Tuning a minibinder against Leptospira 4a-hydroxytetrahydrobiopterin dehydratase

The target, 4a-hydroxytetrahydrobiopterin dehydratase: MSANRPQALTPTELEEVLKKLTQWKIVTENQIQKLARELRFKDFKEAFVFLNKVAEISEKFDHHAEIYNTYNFVRILLYTHTKTKITDLDREVAEEIEKLI

The starting minibinder, 88 residues long: QSLTIRLSREQMERIVAIPGMSPEERERHIRAMAGQPIRVADLADMVLNFAEDHGLDAERLARQVAGILGDPVAARELRRLVREALRR

A model of the two together, with the target as the first chain:
Amino acid sequence: MSANRPQALTPTELEEVLKKLTQWKIVTENQIQKLARELRFKDFKEAFVFLNKVAEISEKFDHHAEIYNTYNFVRILLYTHTKTKITDLDREVAEEIEKLI
Amino acid sequence: QSLTIRLSREQMERIVAIPGMSPEERERHIRAMAGQPIRVADLADMVLNFAEDHGLDAERLARQVAGILGDPVAARELRRLVREALRR
């Protein structure tokens, strides 16, 4: 625990995130907003190569997304559960994930 | 590896009742944590967030939350993590 605790993004900051991460959107589950990215790969093997890289990013940041995968489809959901909100840490992880694509 | 714990919905309800937050905010925290394995470090982060957001004494809040856990090892670790975070 350091002075670098994740900070919730304001509505204006969330808008700026979505302008830069144009393939990401906000979804709401049980009144909790999350950043969402949906991807389709050539096949299951390619999807899992991507997921392993997402795992590496998640461990680096000590911040782990919700992941859904079926065959070539992947959905990533990001939010900070200790704040129940989307934070600057979620933005940073989302930016790193988008670099994989 | 971080120490993990699983909190019941009832334990989470008692924890989120300590700060003066809205029913909606309480329910969000319950849904985010209850019934699944969580790291004690995540619980410490939550305590620090509550203290900051509601102007509360973080060490006092940590002691109150620790008393709800029913797990002496987790309770001690929670207090240790909060105390260390406050020291820089």

The target site is mostly loops. It includes basic R5, K83 and K85, acidic D62, polar N30, Q31, T82 and T84, the rings of Y79 and H81, and hydrophobic I32 on a strand.

No design here has been made or tested, so all structures and binding effects are predictions. Each mutant is built from the best design so far, the incumbent. Residues belong to the binder unless marked as the target's.

1. H29Y in helix 2 and A85Q in helix 5 give a far better predicted binder, which becomes the incumbent. The starting design has no reliable placement on the target, but Y29 now lies against target T82, K83 and T84, hydrogen bonding to the backbone of the first two. Q85 only grazes target R5. Tyrosine, offering both a ring and a hydroxyl, looks the likelier contributor, though neither replacement is tried alone.

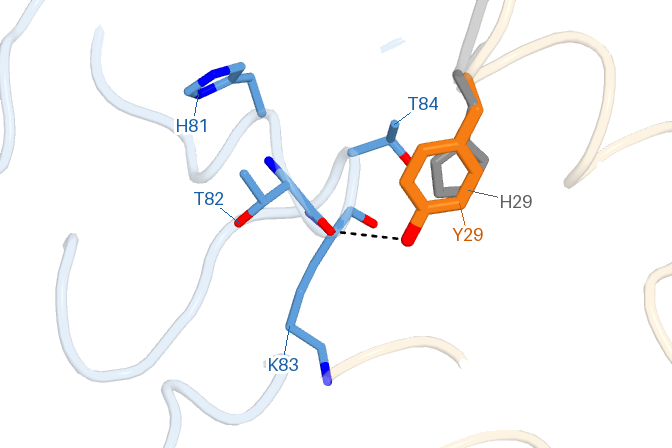
H29Y, with the old side chain gray, the new one orange, and target H81, T82, K83 and T84 blue. Dashes in these pictures mark polar contacts in a single prediction; some don't hold up in repeat predictions, and the text doesn't count them.

2. With M46L and D53Q in helix 3, the mutant underperforms in silico. Leucine still meets target T82, but neutral Q53 gives up the salt bridge to target K83. D45 also loses its bridge to target R5, so weaker charge pairing is a plausible cause.

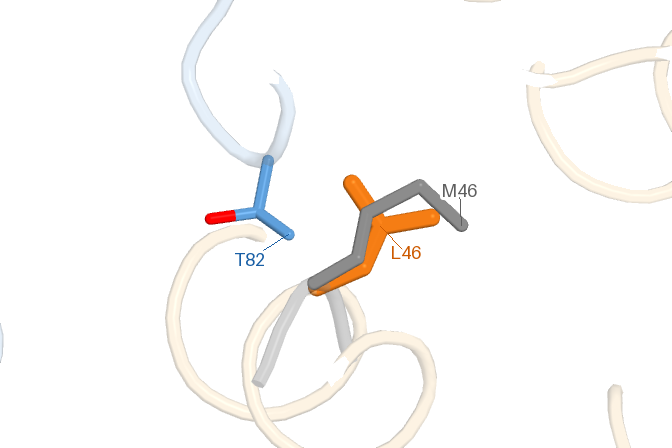
M46L beside target T82.

3. Combining R31V in helix 2 with D45N in helix 3 outperforms the incumbent in silico, and both carry forward. Compact valine rests on target N30, which arginine only skimmed. N45 still touches target R5 but loses aspartate's salt bridge and hydrogen bond there. Elsewhere, R28, A32 and D42 gain contact with target Q31, Y79 and T82 respectively, which may outweigh the contacts lost.

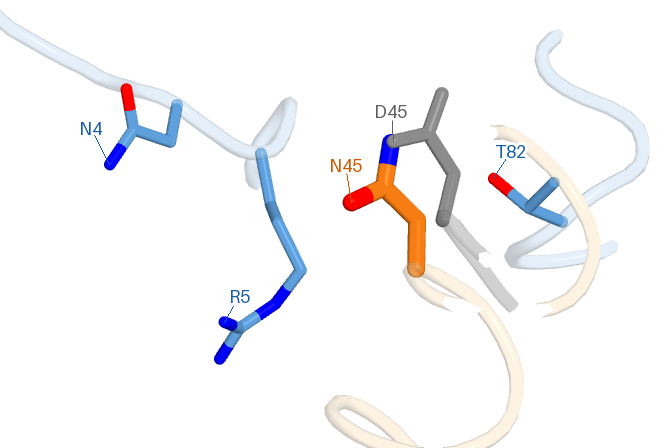
D45N near target R5 and T82.

4. R28Y in helix 2 and L48F in helix 3 make a far poorer predicted binder. In the incumbent, R28 lies along target Q31, I32 and T84, while L48 leans on target R5. The mutant cannot be placed reliably, perhaps because rigid rings fit these surfaces badly.

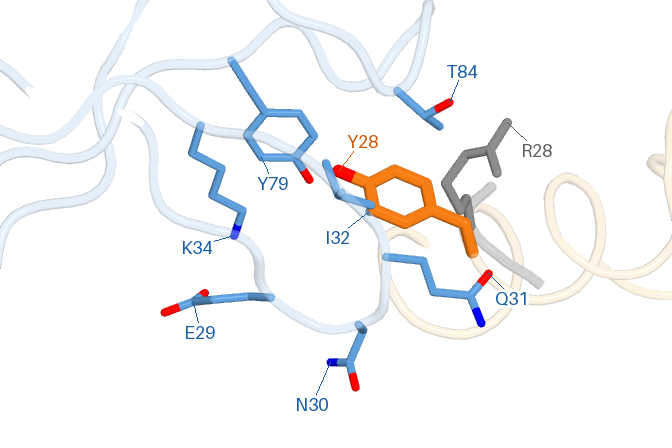
R28Y overlaid on the incumbent's pose, near target Q31, I32 and T84.

5. R28L with L48S underperforms by a wide margin in silico. No dependable binding mode emerges, so aromatic bulk cannot be the whole problem at these positions. Removing R28's positive charge from beside target K85 might seem helpful, but any benefit is hidden in this pair.

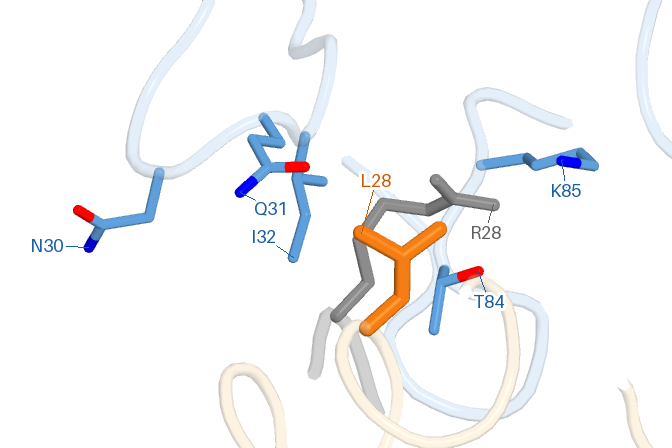
R28L with target Q31, I32, T84 and K85.

6. The R28S, L48N mutant is a much poorer predicted binder. Serine reaches only target T84, while N48 and N45 both lose their packing against target R5. The length and shape of arginine and leucine may matter here, although their effects are not separated.

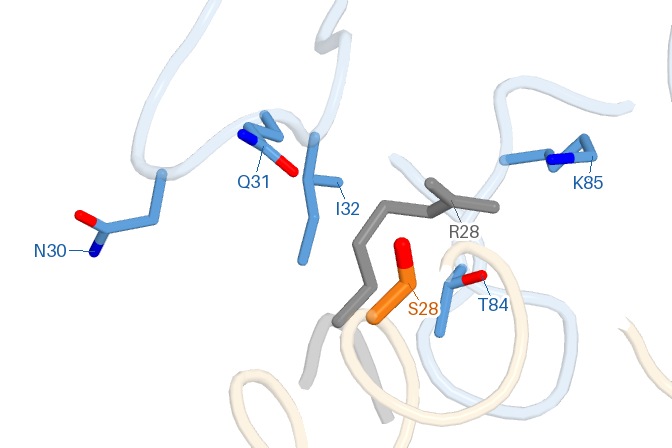
R28S with target Q31, I32, T84 and K85.

7. Pairing R28Y with M46V greatly underperforms in silico. The complex becomes uncertain even with L48 intact. Since M46 only brushes target T82 in the incumbent, suspicion falls on the loss of R28, though valine's low helix propensity could contribute.

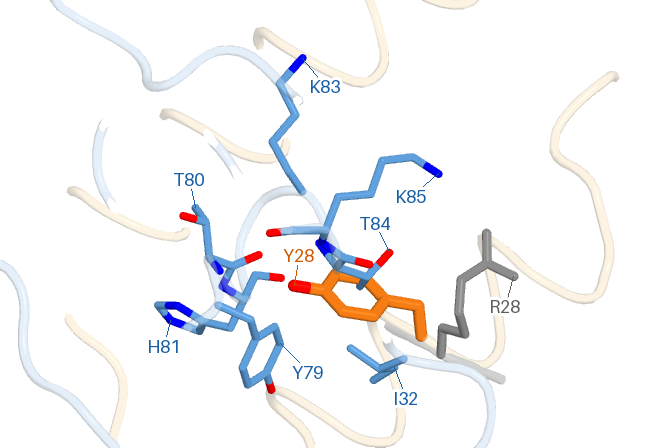
R28Y overlaid on the incumbent's pose, near target I32, Y79 and T84.

8. M33A in helix 2 and E52K in helix 3 yield a far poorer predicted binder, with no convincing docked structure. M33 had covered target H81, and E52 had formed a salt bridge with target R5. Alanine lacks methionine's reach and lysine should repel arginine, so either could be responsible.

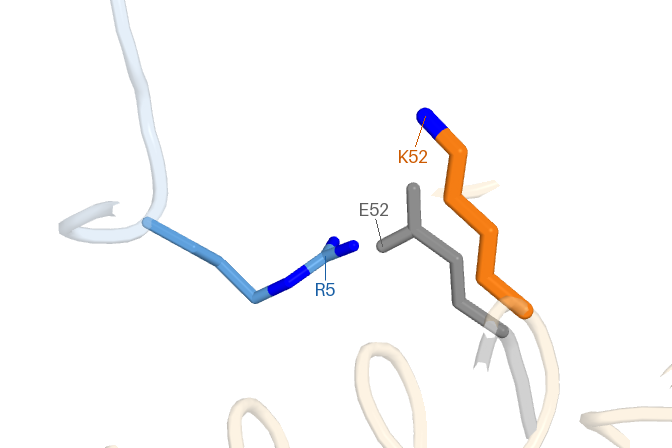
E52K overlaid on the incumbent's pose, beside target R5.

9. Y29R plus N49D, in helix 3, underperforms heavily in silico and leaves the binder's placement unresolved. Arginine puts a positive charge where Y29 lay against target K83. N49 had hydrogen bonded to target R5 and the backbone of target T82, and aspartate lacks the amide donor that the backbone bond probably needs.

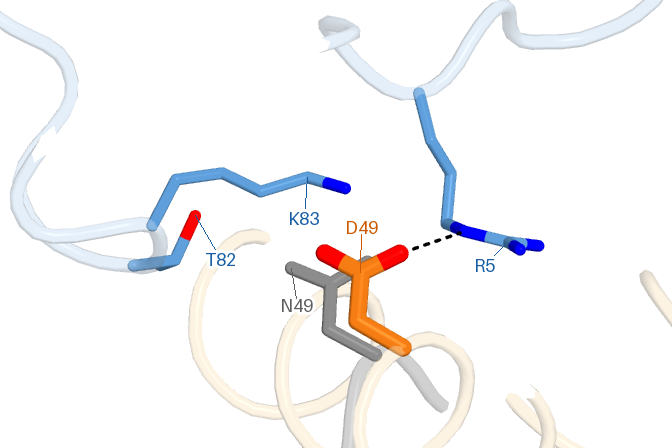
N49D among target R5, T82 and K83.

10. The loop replacement I38H, together with N49H, gives a poorer predicted binder. Position 38 stays marginal to target H81. H49 keeps the bond to the backbone of target T82 and adds contact with target P6, but drops the hydrogen bond to target R5. N45 also leaves that arginine, suggesting that the new contacts do not compensate for releasing it.

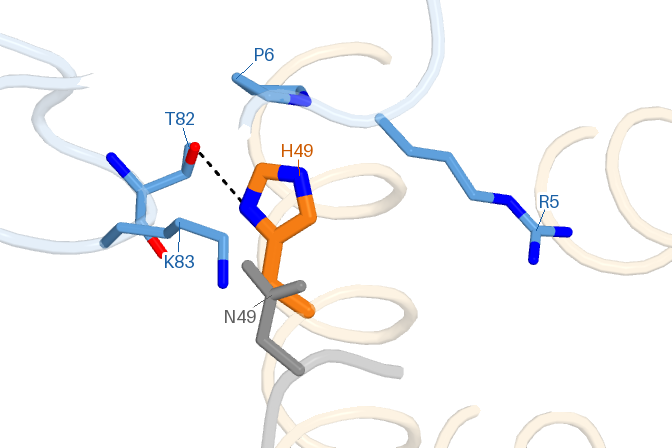
N49H with target R5, P6, T82 and K83.

11. D42N, N45D and F50L in helix 3, with L69P in a loop, produce a better predicted binder and the new incumbent. N42 keeps contact with target T82 while leaving target H81, and the restored D45 meets both target R5 and T82. R28 gains a hydrogen bond to target T84, V31 reaches target I32, and M46 settles on target T82. Positions 50 and 69 make no lasting target contact, so any effect of theirs is presumably indirect. No single replacement can take the credit.

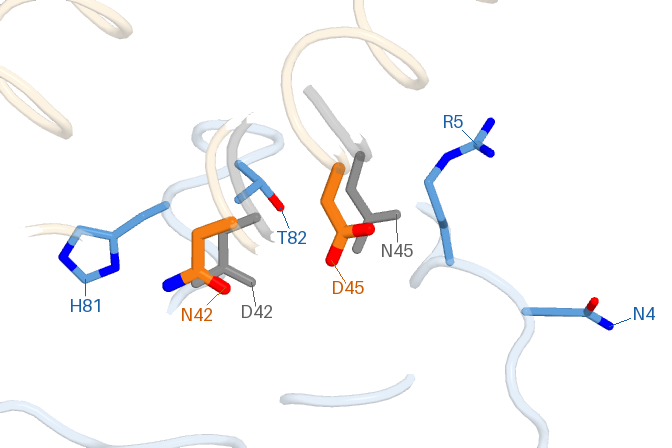
N45D and D42N near target R5, H81 and T82.

12. A mutant carrying Y29F, N49T, D53Q and Q85E strongly underperforms in silico. F29 preserves tyrosine's packing, and E85 reaches target R5. However, T49 loses the bond to the backbone of target T82, and Q53 loses the salt bridge to target K83. These losses may outweigh threonine's hydrogen bonds to target R5 and K83.

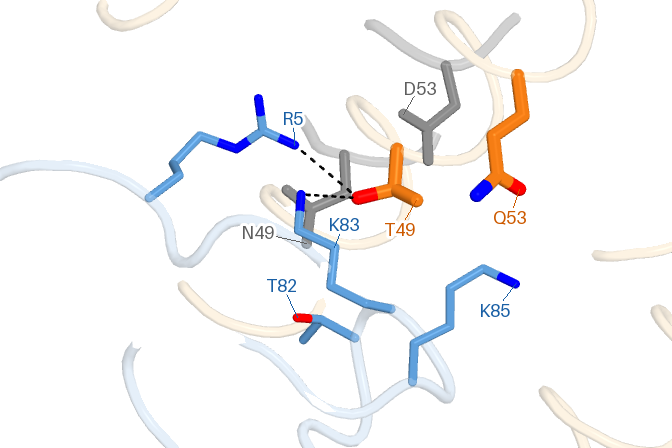
N49T and D53Q with target R5, T82, K83 and K85.

13. N42D, M46F, N49D and Q85A together make a much poorer predicted binder. D49 forms salt bridges with target R5 and K83 but forfeits the bond to the backbone of target T82. F46 stays against that threonine, D42 pulls back from it, and position 85 remains uninvolved. V31 and M33 also lose target I32 and H81. Added charge pairing apparently cannot replace a close fit.

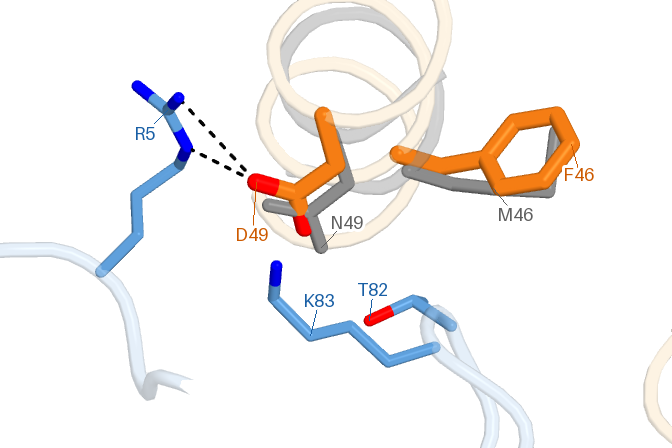
N49D and M46F with target R5, T82 and K83.

14. With E24H in helix 2 and D53V, the design underperforms markedly in silico. Histidine gains packing against target Q31, but valine cannot pair with target K83 as aspartate did. D45 and L48 also lose contact with target R5, suggesting that helix 3 sits less securely.

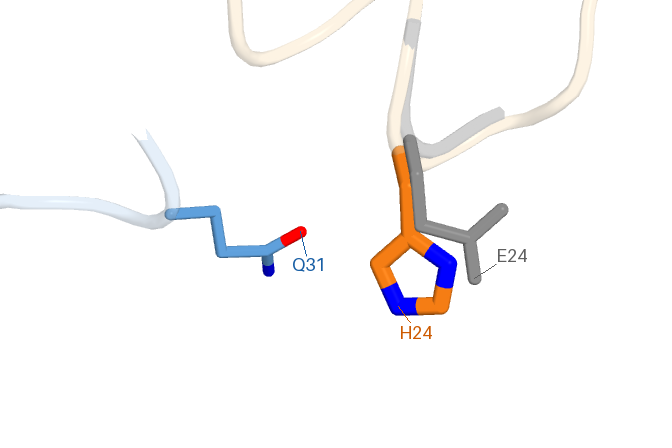
E24H beside target Q31.

15. Y29S, A32H, M46H and L48Q result in a far poorer predicted binder, without a credible bound arrangement. The old side chains supplied largely nonpolar packing against target R5, Y79 and H81 through T84. All the replacements are more polar, and histidine may crowd the spot where helix 2's small A32 meets target Y79 and H81.

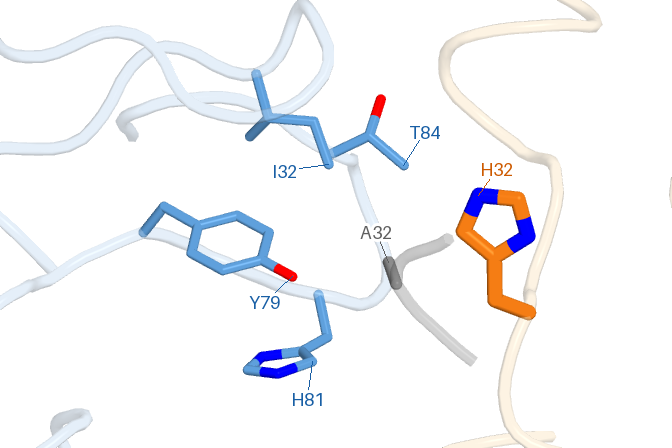
A32H overlaid on the incumbent's pose, near target I32, Y79 and H81.

16. The N49D, D53E mutant underperforms in silico. D49 again trades asparagine's hydrogen bonds for salt bridges to target R5 and K83. E53 keeps its charge yet loses target K83, perhaps because it is too long or because D49 competes for the lysine.

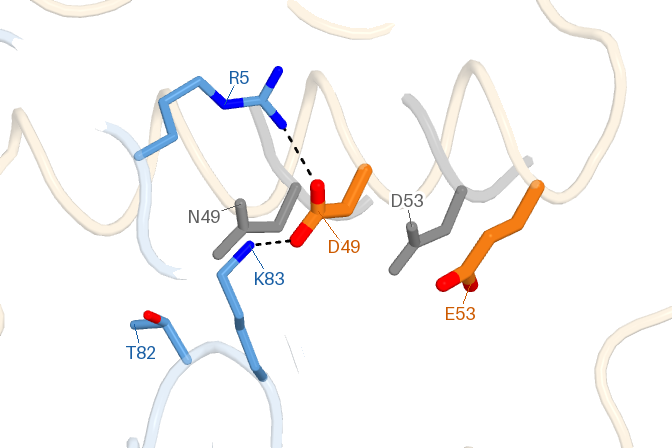
N49D and D53E with target R5, T82 and K83.

17. Introducing A32V, R39Q, L48K and E52Q gives a far poorer predicted binder whose position on the target is uncertain. The glutamines remove the charges that paired loop residue R39 with target D62 and E52 with target R5. Lysine brings a like charge toward that target arginine, and valine adds bulk beside target Y79 and H81. Any of these could contribute.

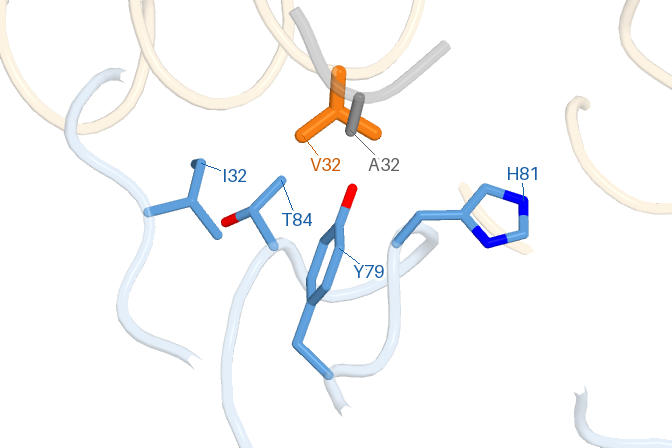
A32V near target I32, Y79 and H81.

18. Q36I, in a loop, and D45E perform about level with the incumbent in silico and are not kept. Position 36 loses only a glancing contact with target H81. E45 retains packing against target R5 and T82 and adds a hydrogen bond to the latter, with no evident net benefit.

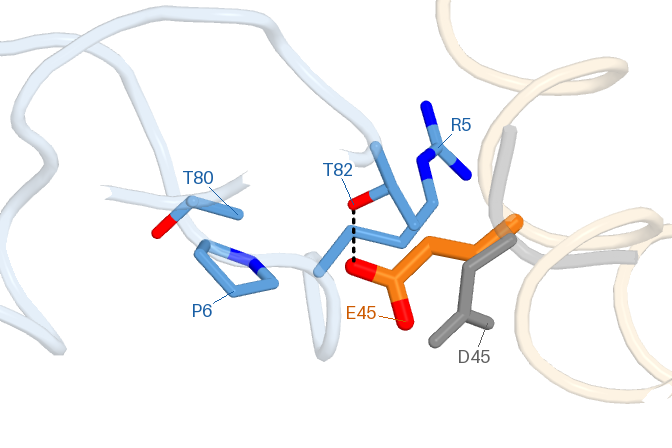
D45E with target R5 and T82.

19. V31T and Q85V leave predicted binding essentially unchanged, so the incumbent stays. Threonine has valine's branched shape, which may be why it keeps the contacts with target N30 and I32. V85 scarcely reaches target R5.

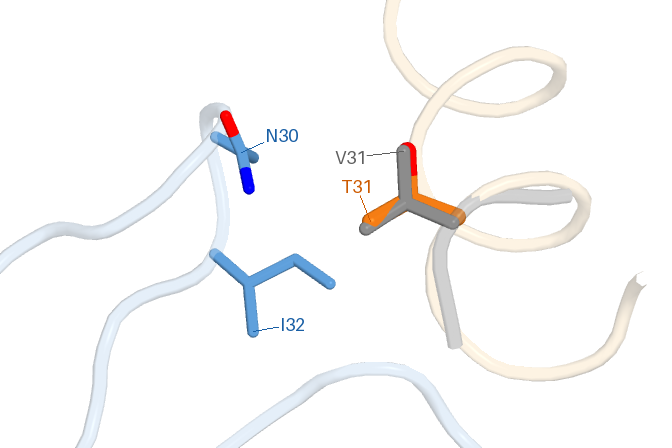
V31T beside target N30 and I32.

The best design overall is mutant 11, a far better predicted binder than the start, with a confidently modelled interface. It carries H29Y, R31V, D42N, F50L, L69P and A85Q, while position 45 has returned to aspartate.

Its sequence: QSLTIRLSREQMERIVAIPGMSPEERERYIVAMAGQPIRVANLADMVLNLAEDHGLDAERLARQVAGIPGDPVAARELRRLVREQLRR

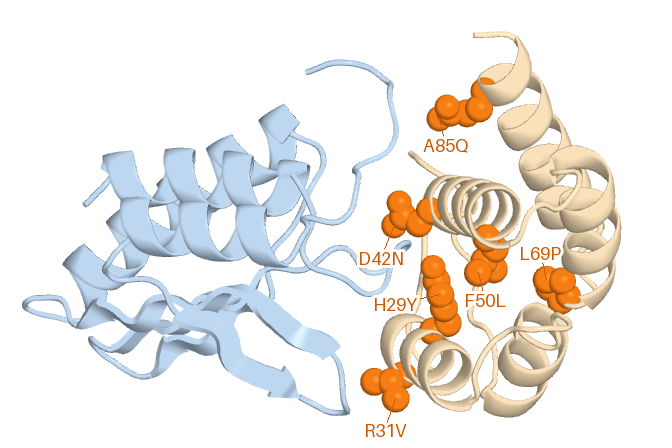
The final complex, with the target pale blue, the binder pale orange, and side chains that differ from the start as orange spheres.

Against this target, the predictions favor a binder whose helices 2 and 3 both engage the target loop from H81 to T84. Because replacements come in groups, individual preferences are inferences. Helix 2 does best with long R28 across target Q31, I32 and T84, aromatic Y29 against target K83 and T84, and a small branched residue, valine or threonine, at 31. Small A32 fits by target Y79 and H81, and flexible M33 reaches target H81.

On helix 3, the predictions favor the amide of N49, which links target R5 to the backbone of target T82, supported by nonpolar M46 and L48. Position 45 accepts either acidic residue. E52 and D53 complement target R5 and K83, while loop residue R39 pairs with target D62. The changes to avoid are those that neutralize or reverse these charges, replace R28 or L48, enlarge A32, or trade away N49's hydrogen bonds, even for new salt bridges.